# Minibinder mutations against the Leuconostoc fallax bacteriocin immunity protein

Target, the bacteriocin immunity protein: MKNKRMDAVLEAFNNAYNDPAAMAFPGIADILTKYQPKMNHTAINRSVISALGHDLHIYALLNLGKTSETVNTLIVALGRSWDQDNFAKGISLTLF

Starting binder: SSLLNAFKLVLASYGLWDRVQRFPKLKRRVLEVANKIIDEGISEEEIDRLMDEVEVETEEEKQLRRAVKKILKAFKKAVRRQRQ

Co-folded model of the target and the binder:
């Protein structure tokens, strides 16, 4: 994973985690709290990024994208981190 | 706030929104079909037909069209559930 993409994810995560508007959505608060212990340069890895991204795109689909601006930014950052490594391997593994 | 913005966010969560925007004809049809799902509630067969009408030139475009069709069908299900 490139350091720029991980730095962008970490920054976007911290912004969402510290945003009362984001945490007001109970599903978002649960997801962000679950991953918060691993959202640092020591613990972050590709598996953590993939799992967080999966939880958030499922949330976005099931709740029709009802989130905050900071969560939107995080979702975009995760998708960009995801798309270079995973698109050629097949989107179907993620959807099913 | 709108359901169309929700659809764009779902695409972005898979890293696909940036890619779709590279292909103007594909982008236009994707958003048209998403709007039809919101406004009319079209079938999966109609989603396939409308998306397959777009002439795609590259393997990247073909793969992207295939991926977006799956997401449009998932979006259809999500919209239907919301309206129950």
């Amino acid at each position: 994973m490139k350091n720029k993409r991980m730095d962008a994810v970490l920054e976007a995560f911290n912004n969402a985690y510290n945003d009362p508007a984001a945490m007001a959505f109970p599903g978002i608060a649960d997801i962000l709290t679950k991953y918060q212990p691993k959202m640092n340069h020591t613990a972050i890895n590709r598996s953590v990024i993939s799992a967080l991204g999966h939880d958030l795109h499922i949330y976005a689909l099931l709740n029709l994208g009802k989130t905050s601006e900071t969560v939107n930014t995080l979702i975009v950052a995760l998708g960009r981190s995801w798309d270079q490594d995973n698109f050629a391997k097949g989107i179907s593994l993620t959807l099913f | 706030s709108s359901l169309l913005n929700a659809f764009k966010l779902v695409l972005a969560s898979y890293g696909l929104w940036d890619r779709v925007q590279r292909f103007p004809k594909l982008k236009r049809r994707v958003l048209e079909v998403a709007n039809k799902i919101i406004d009319e509630g079209i079938s999966e067969e109609e989603i396939d037909r409308l998306m397959d009408e777009v002439e795609v030139e590259t393997e990247e475009e073909k793969q992207l069209r295939r991926a977006v069709k799956k997401i449009l069908k998932a979006f259809k299900k999500a919209v239907r559930r919301q309206r129950q």

All structures and effects on binding were computed predictions, not measurements.

## Trial 1: L9→K/S13→G/Y14→L

In binder helix 1, L9 contacted target G65, N72 and I75, while S13 and Y14 lay against target H57. Y14 also hydrogen-bonded to H57 and touched W82 and I91. Assuming the binder acquired L9→K/S13→G/Y14→L, the predicted complex was far less stable. No reliable binding arrangement emerged. Placing a charge beside I75 may have contributed, but the mutations were not separated.

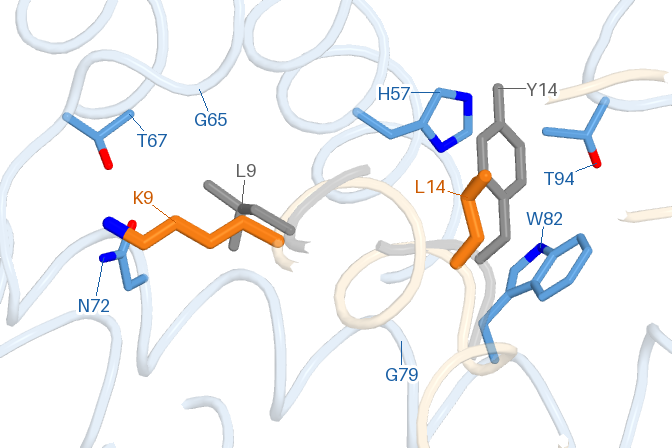
Binder Y14→L and L9→K overlaid on the starting pose near target H57, N72 and W82, with old side chains gray, new ones orange and target residues blue. Here and below, any dashes link polar atoms that lie close in one sampled model; a bond that most other predictions lack is treated as absent in the text.

## Trial 2: R19→H/A67→G

Binder R19, in helix 2, formed a salt bridge with target D83 and rested on F87, which A67 in helix 5 grazed. With R19→H/A67→G, the modelled binder held the target more firmly, and it became the working design. H19 only brushed F87, G67 made no consistent contact, and binder L9 left target G65. These losses did not explain the gain, but the D83 salt bridge appeared dispensable.

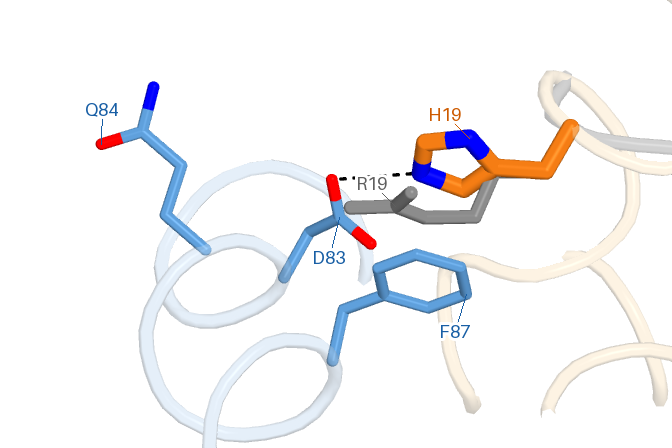
Binder R19→H beside target D83, Q84 and F87.

## Trial 3: Y14→A

Binder Y14 now lay against target H57 and L93. When Y14→A was included, the binder was predicted to underperform the working design by a wide margin. Its placement became uncertain, suggesting that this version of the interface relied on the aromatic ring.

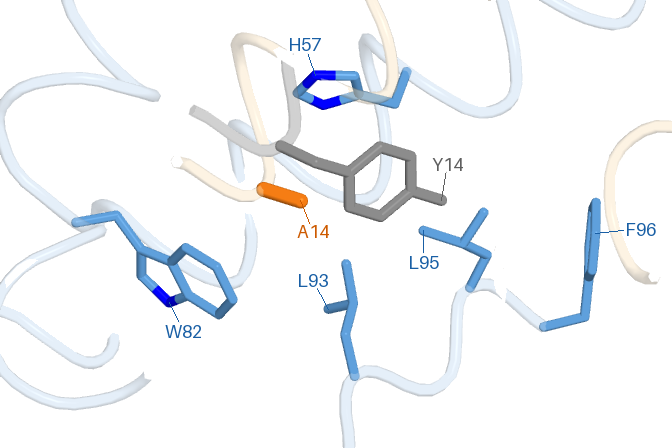
Binder Y14→A near target H57, W82 and L93.

## Trial 4: S13→G/E59→P/A78→S

Binder S13 touched target H57 and hydrogen-bonded to it through both side chain and backbone. In helix 5, E59 had no lasting contact and A78 rested on target L61. Engineered into the working design, S13→G/E59→P/A78→S greatly tightened predicted binding, and all three were carried forward.

G13 kept the backbone hydrogen bond, and P59 stayed clear of the target. S78 hydrogen-bonded to the backbone of target L61 and packed against L61 and L64, although binder Q82 eased away from L64. The added hydrogen bond and a closer fit at position 13 were both plausible causes, but neither was isolated.

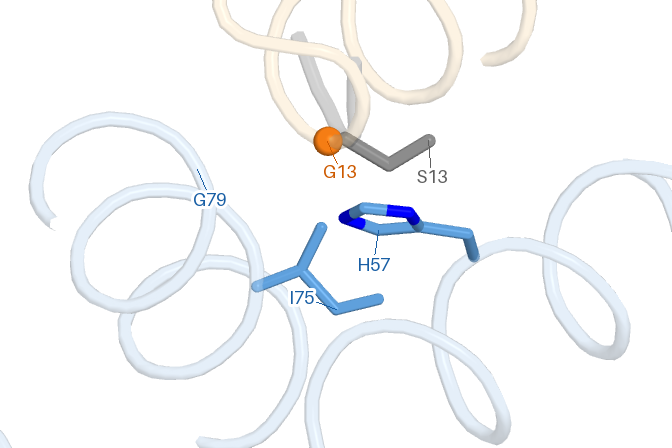
Binder S13→G near target H57, I75 and G79.

## Trial 5: Q63→K

Binder Q63, in helix 5, skimmed target F87 and G90. Grafting Q63→K onto the working design left its predicted grip essentially unchanged, and the mutation was not kept. Lysine additionally grazed A88 and I91, contacts probably too light to matter.

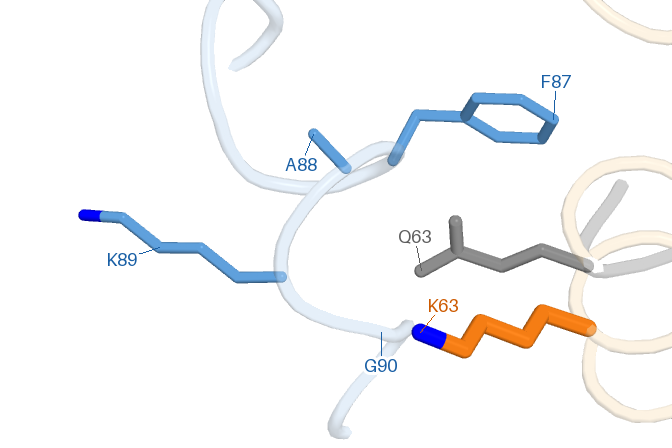
Binder Q63→K beside target F87, A88 and G90.

## Trial 6: V10→L/Q63→A

Binder V10, in helix 1, sat against target A60 and L61, while Q63 lightly touched F87 and G90. Introduced into this binder, V10→L/Q63→A was neutral for predicted binding and was not adopted. L10 retained the valine's contacts and added packing and a backbone hydrogen bond with H57. A63 lost contact, and binder K70 left target L93. Either the changes offset one another or both positions were tolerant.

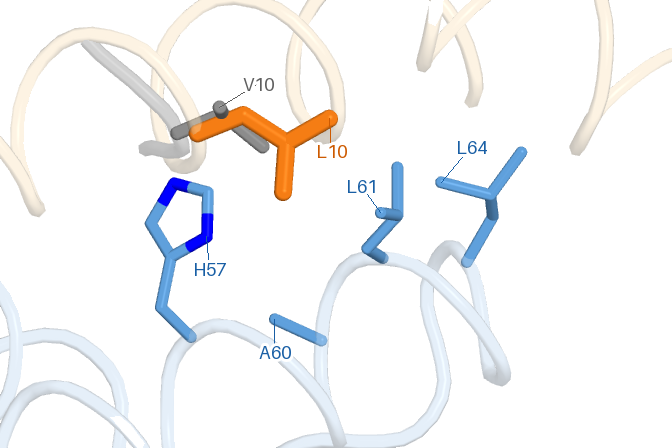
Binder V10→L near target H57, A60 and L61.

## Trial 7: A12→N/H19→K/Q63→L

Binder A12, in helix 1, grazed target I75, V76 and G79. H19 now packed against F87, and Q63 skimmed F87 and G90. Assuming the binder gained A12→N/H19→K/Q63→L, the computed complex was less stable. N12 pressed on V76 and L63 on F87, while K19 only brushed F87. A polar amide against valine or the loss of the histidine ring may have outweighed the leucine contact.

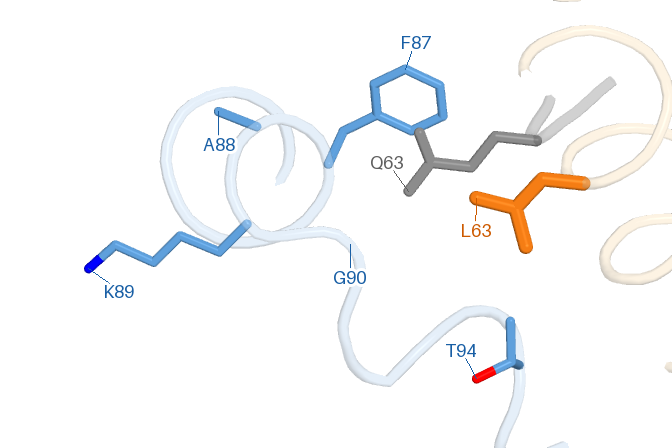
Binder Q63→L near target F87, G90 and T94.

## Trial 8: D18→F

Binder D18, in helix 2, formed a salt bridge with target R80. With D18→F, the modelled binder held the target far less firmly. Phenylalanine lay against R80, and binder Q82 regained its packing on target L64, but these contacts apparently could not replace the charge pairing.

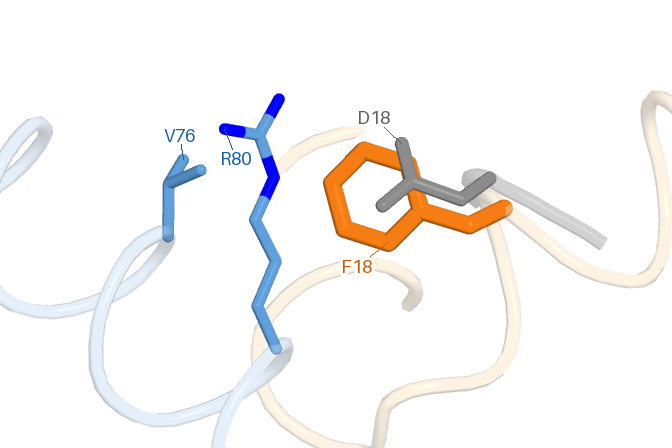
Binder D18→F beside target V76 and R80.

## Trial 9: G13→P/R81→K

Binder G13 made a backbone hydrogen bond to target H57, and R81 in helix 5 grazed target L62. Carrying G13→P/R81→K, the binder was expected to fall far short of the working design. No dependable pose was found. Proline, which disrupts helices and would crowd this site, was a likelier cause than the conservative lysine.

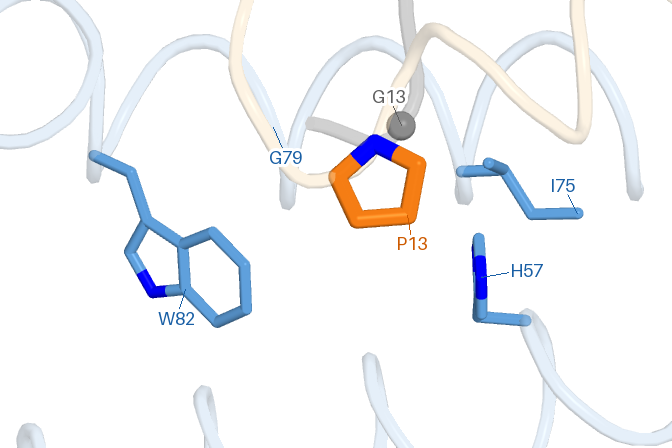
Binder G13→P near target H57, I75 and G79.

## Trial 10: L64→F

Binder L64, in helix 5, had no persistent target contact in the working design. Engineered into that design, L64→F loosened predicted binding. The new ring only grazed target F87, and binder E60 lost its packing there, so the added bulk may have displaced a better contact.

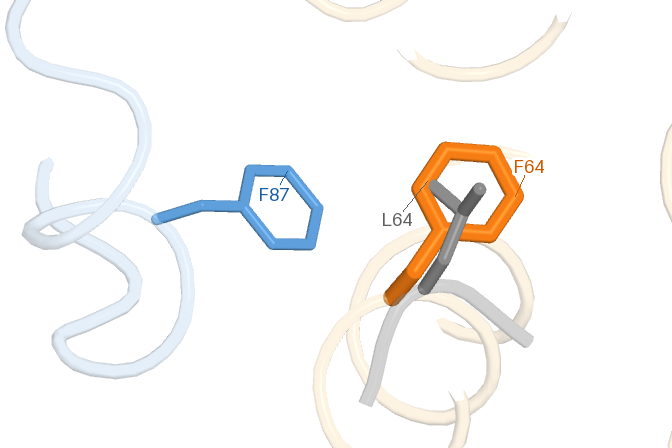
Binder L64→F beside target F87.

## Trial 11: Q82→A

Binder Q82, near the end of helix 5, lightly touched target L64. Grafting Q82→A onto the working design greatly weakened its predicted grip. Alanine still grazed that leucine, but binder S78 no longer packed against it. This small shift did not fully explain so large a loss.

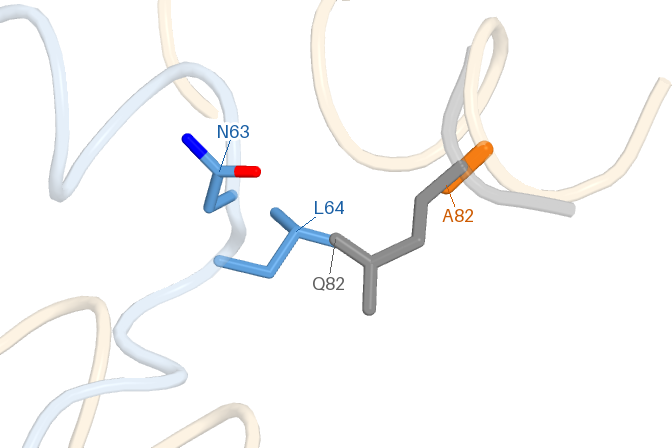
Binder Q82→A near target N63 and L64.

## Trial 12: Y14→A

Binder Y14 still rested on target H57 and L93, now in a design containing G13, P59 and S78. Introduced into this binder, Y14→A was an improvement for predicted binding and was retained. A14 only brushed H57, and binder K70 left target L93. The contacts did not explain the gain, but the reversal from trial 3 suggested that the intervening mutations had removed the need for the ring.

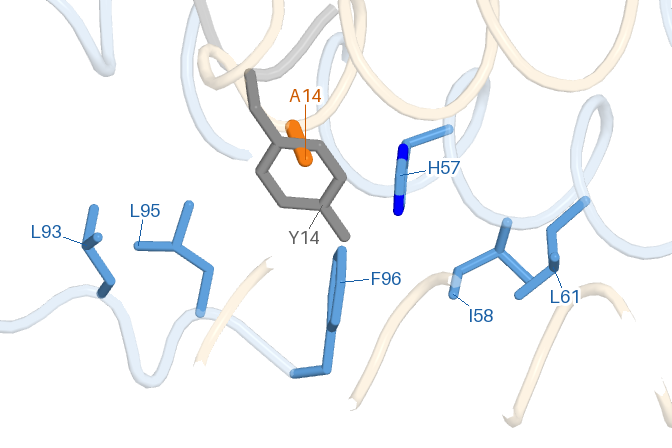
Binder Y14→A near target H57, L61 and L93.

## Trial 13: G13→N/H19→F

Binder G13 now lay in light contact with target H57, I75 and G79, and H19 rested on F87. Assuming the binder took on G13→N/H19→F, the predicted complex was much less stable. The binder could not be placed reliably. Asparagine may have been too large for position 13, although an effect of F19 could not be excluded.

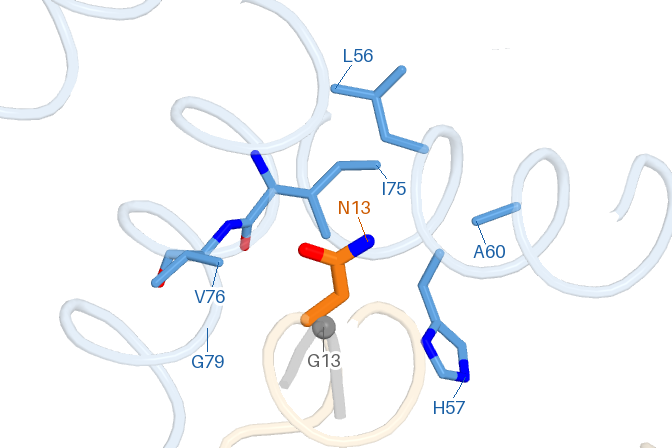
Binder G13→N overlaid on the working design's pose near target H57, I75 and G79.

## Trial 14: G15→R

Binder G15, in the loop after helix 1, skimmed target G79 and D83. With G15→R, the computed hold on the target was far weaker. Arginine pressed against G79 and W82 without forming a salt bridge to D83. The loop probably needed glycine's small size or backbone flexibility.

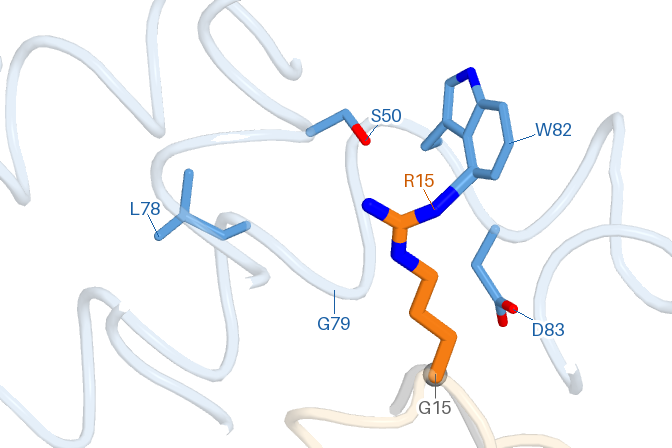
Binder G15→R near target G79, W82 and D83.

## Trial 15: G13→T

Binder G13 faced target H57, I75 and G79 at close range. When G13→T was included, the binder was predicted to trail the working design badly. No well-defined pose remained. This single mutation supported the inference that the site, which had accommodated serine, had little room for anything larger.

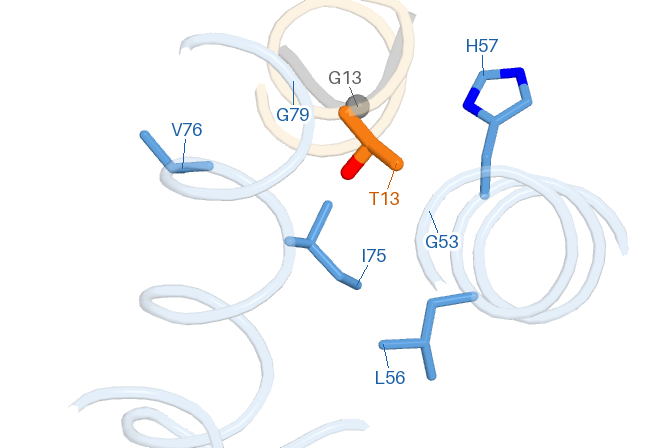
Binder G13→T overlaid on the working design's pose near target H57, I75 and G79.

## Trial 16: L9→Y/D18→L/F75→Y

Binder L9 contacted target N72 and I75, D18 paired with R80, and F75 in helix 5 lay on target L64. Engineered into the working design, L9→Y/D18→L/F75→Y sharply loosened predicted binding. Y9 kept N72 but exchanged I75 for V76, Y75 stayed on L64, and binder A14 gained a backbone hydrogen bond to H57. L18 touched R80 without pairing with its charge, which echoed trial 8 and probably contributed.

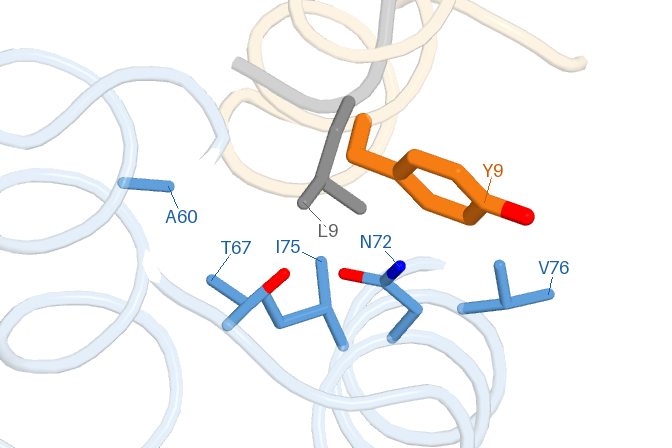
Binder L9→Y near target N72, I75 and V76.

## Final design

The best design came from trial 12 and carried S13→G/Y14→A/R19→H/E59→P/A67→G/A78→S. It was predicted to bind far better than the starting binder, with a confidently modelled interface.

Final binder: SSLLNAFKLVLAGAGLWDHVQRFPKLKRRVLEVANKIIDEGISEEEIDRLMDEVEVETPEEKQLRRGVKKILKAFKKSVRRQRQ

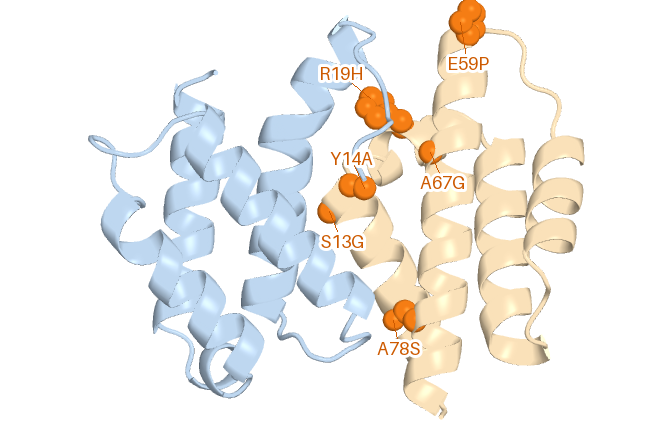
The final complex, with the target pale blue, the binder pale orange and side chains that differ from the start as orange spheres.

## What the predictions favored

The predictions favored a largely hydrophobic interface built from binder helices 1 and 5. Binder L3, A6 and F75 covered target L64, V10 and A74 met target L61, L9 lay against N72 and I75, and I71 reached F96. Most of these were not varied individually. The favored polar features were an acidic residue at binder position 18 opposite target R80, a small hydroxyl at 78 for the L61 backbone, and Q82 beside target L64. H19 rested on target F87, while position 63 tolerated lysine without benefit.

Near target H57 and G79, small residues were favored: glycine at binder positions 13 and 15, and alanine at 14, though only once G13, P59 and S78 were present. Changes to avoid were side chains larger than serine at binder position 13, arginine at 15, hydrophobic replacements for D18, phenylalanine at 64 and alanine at 82.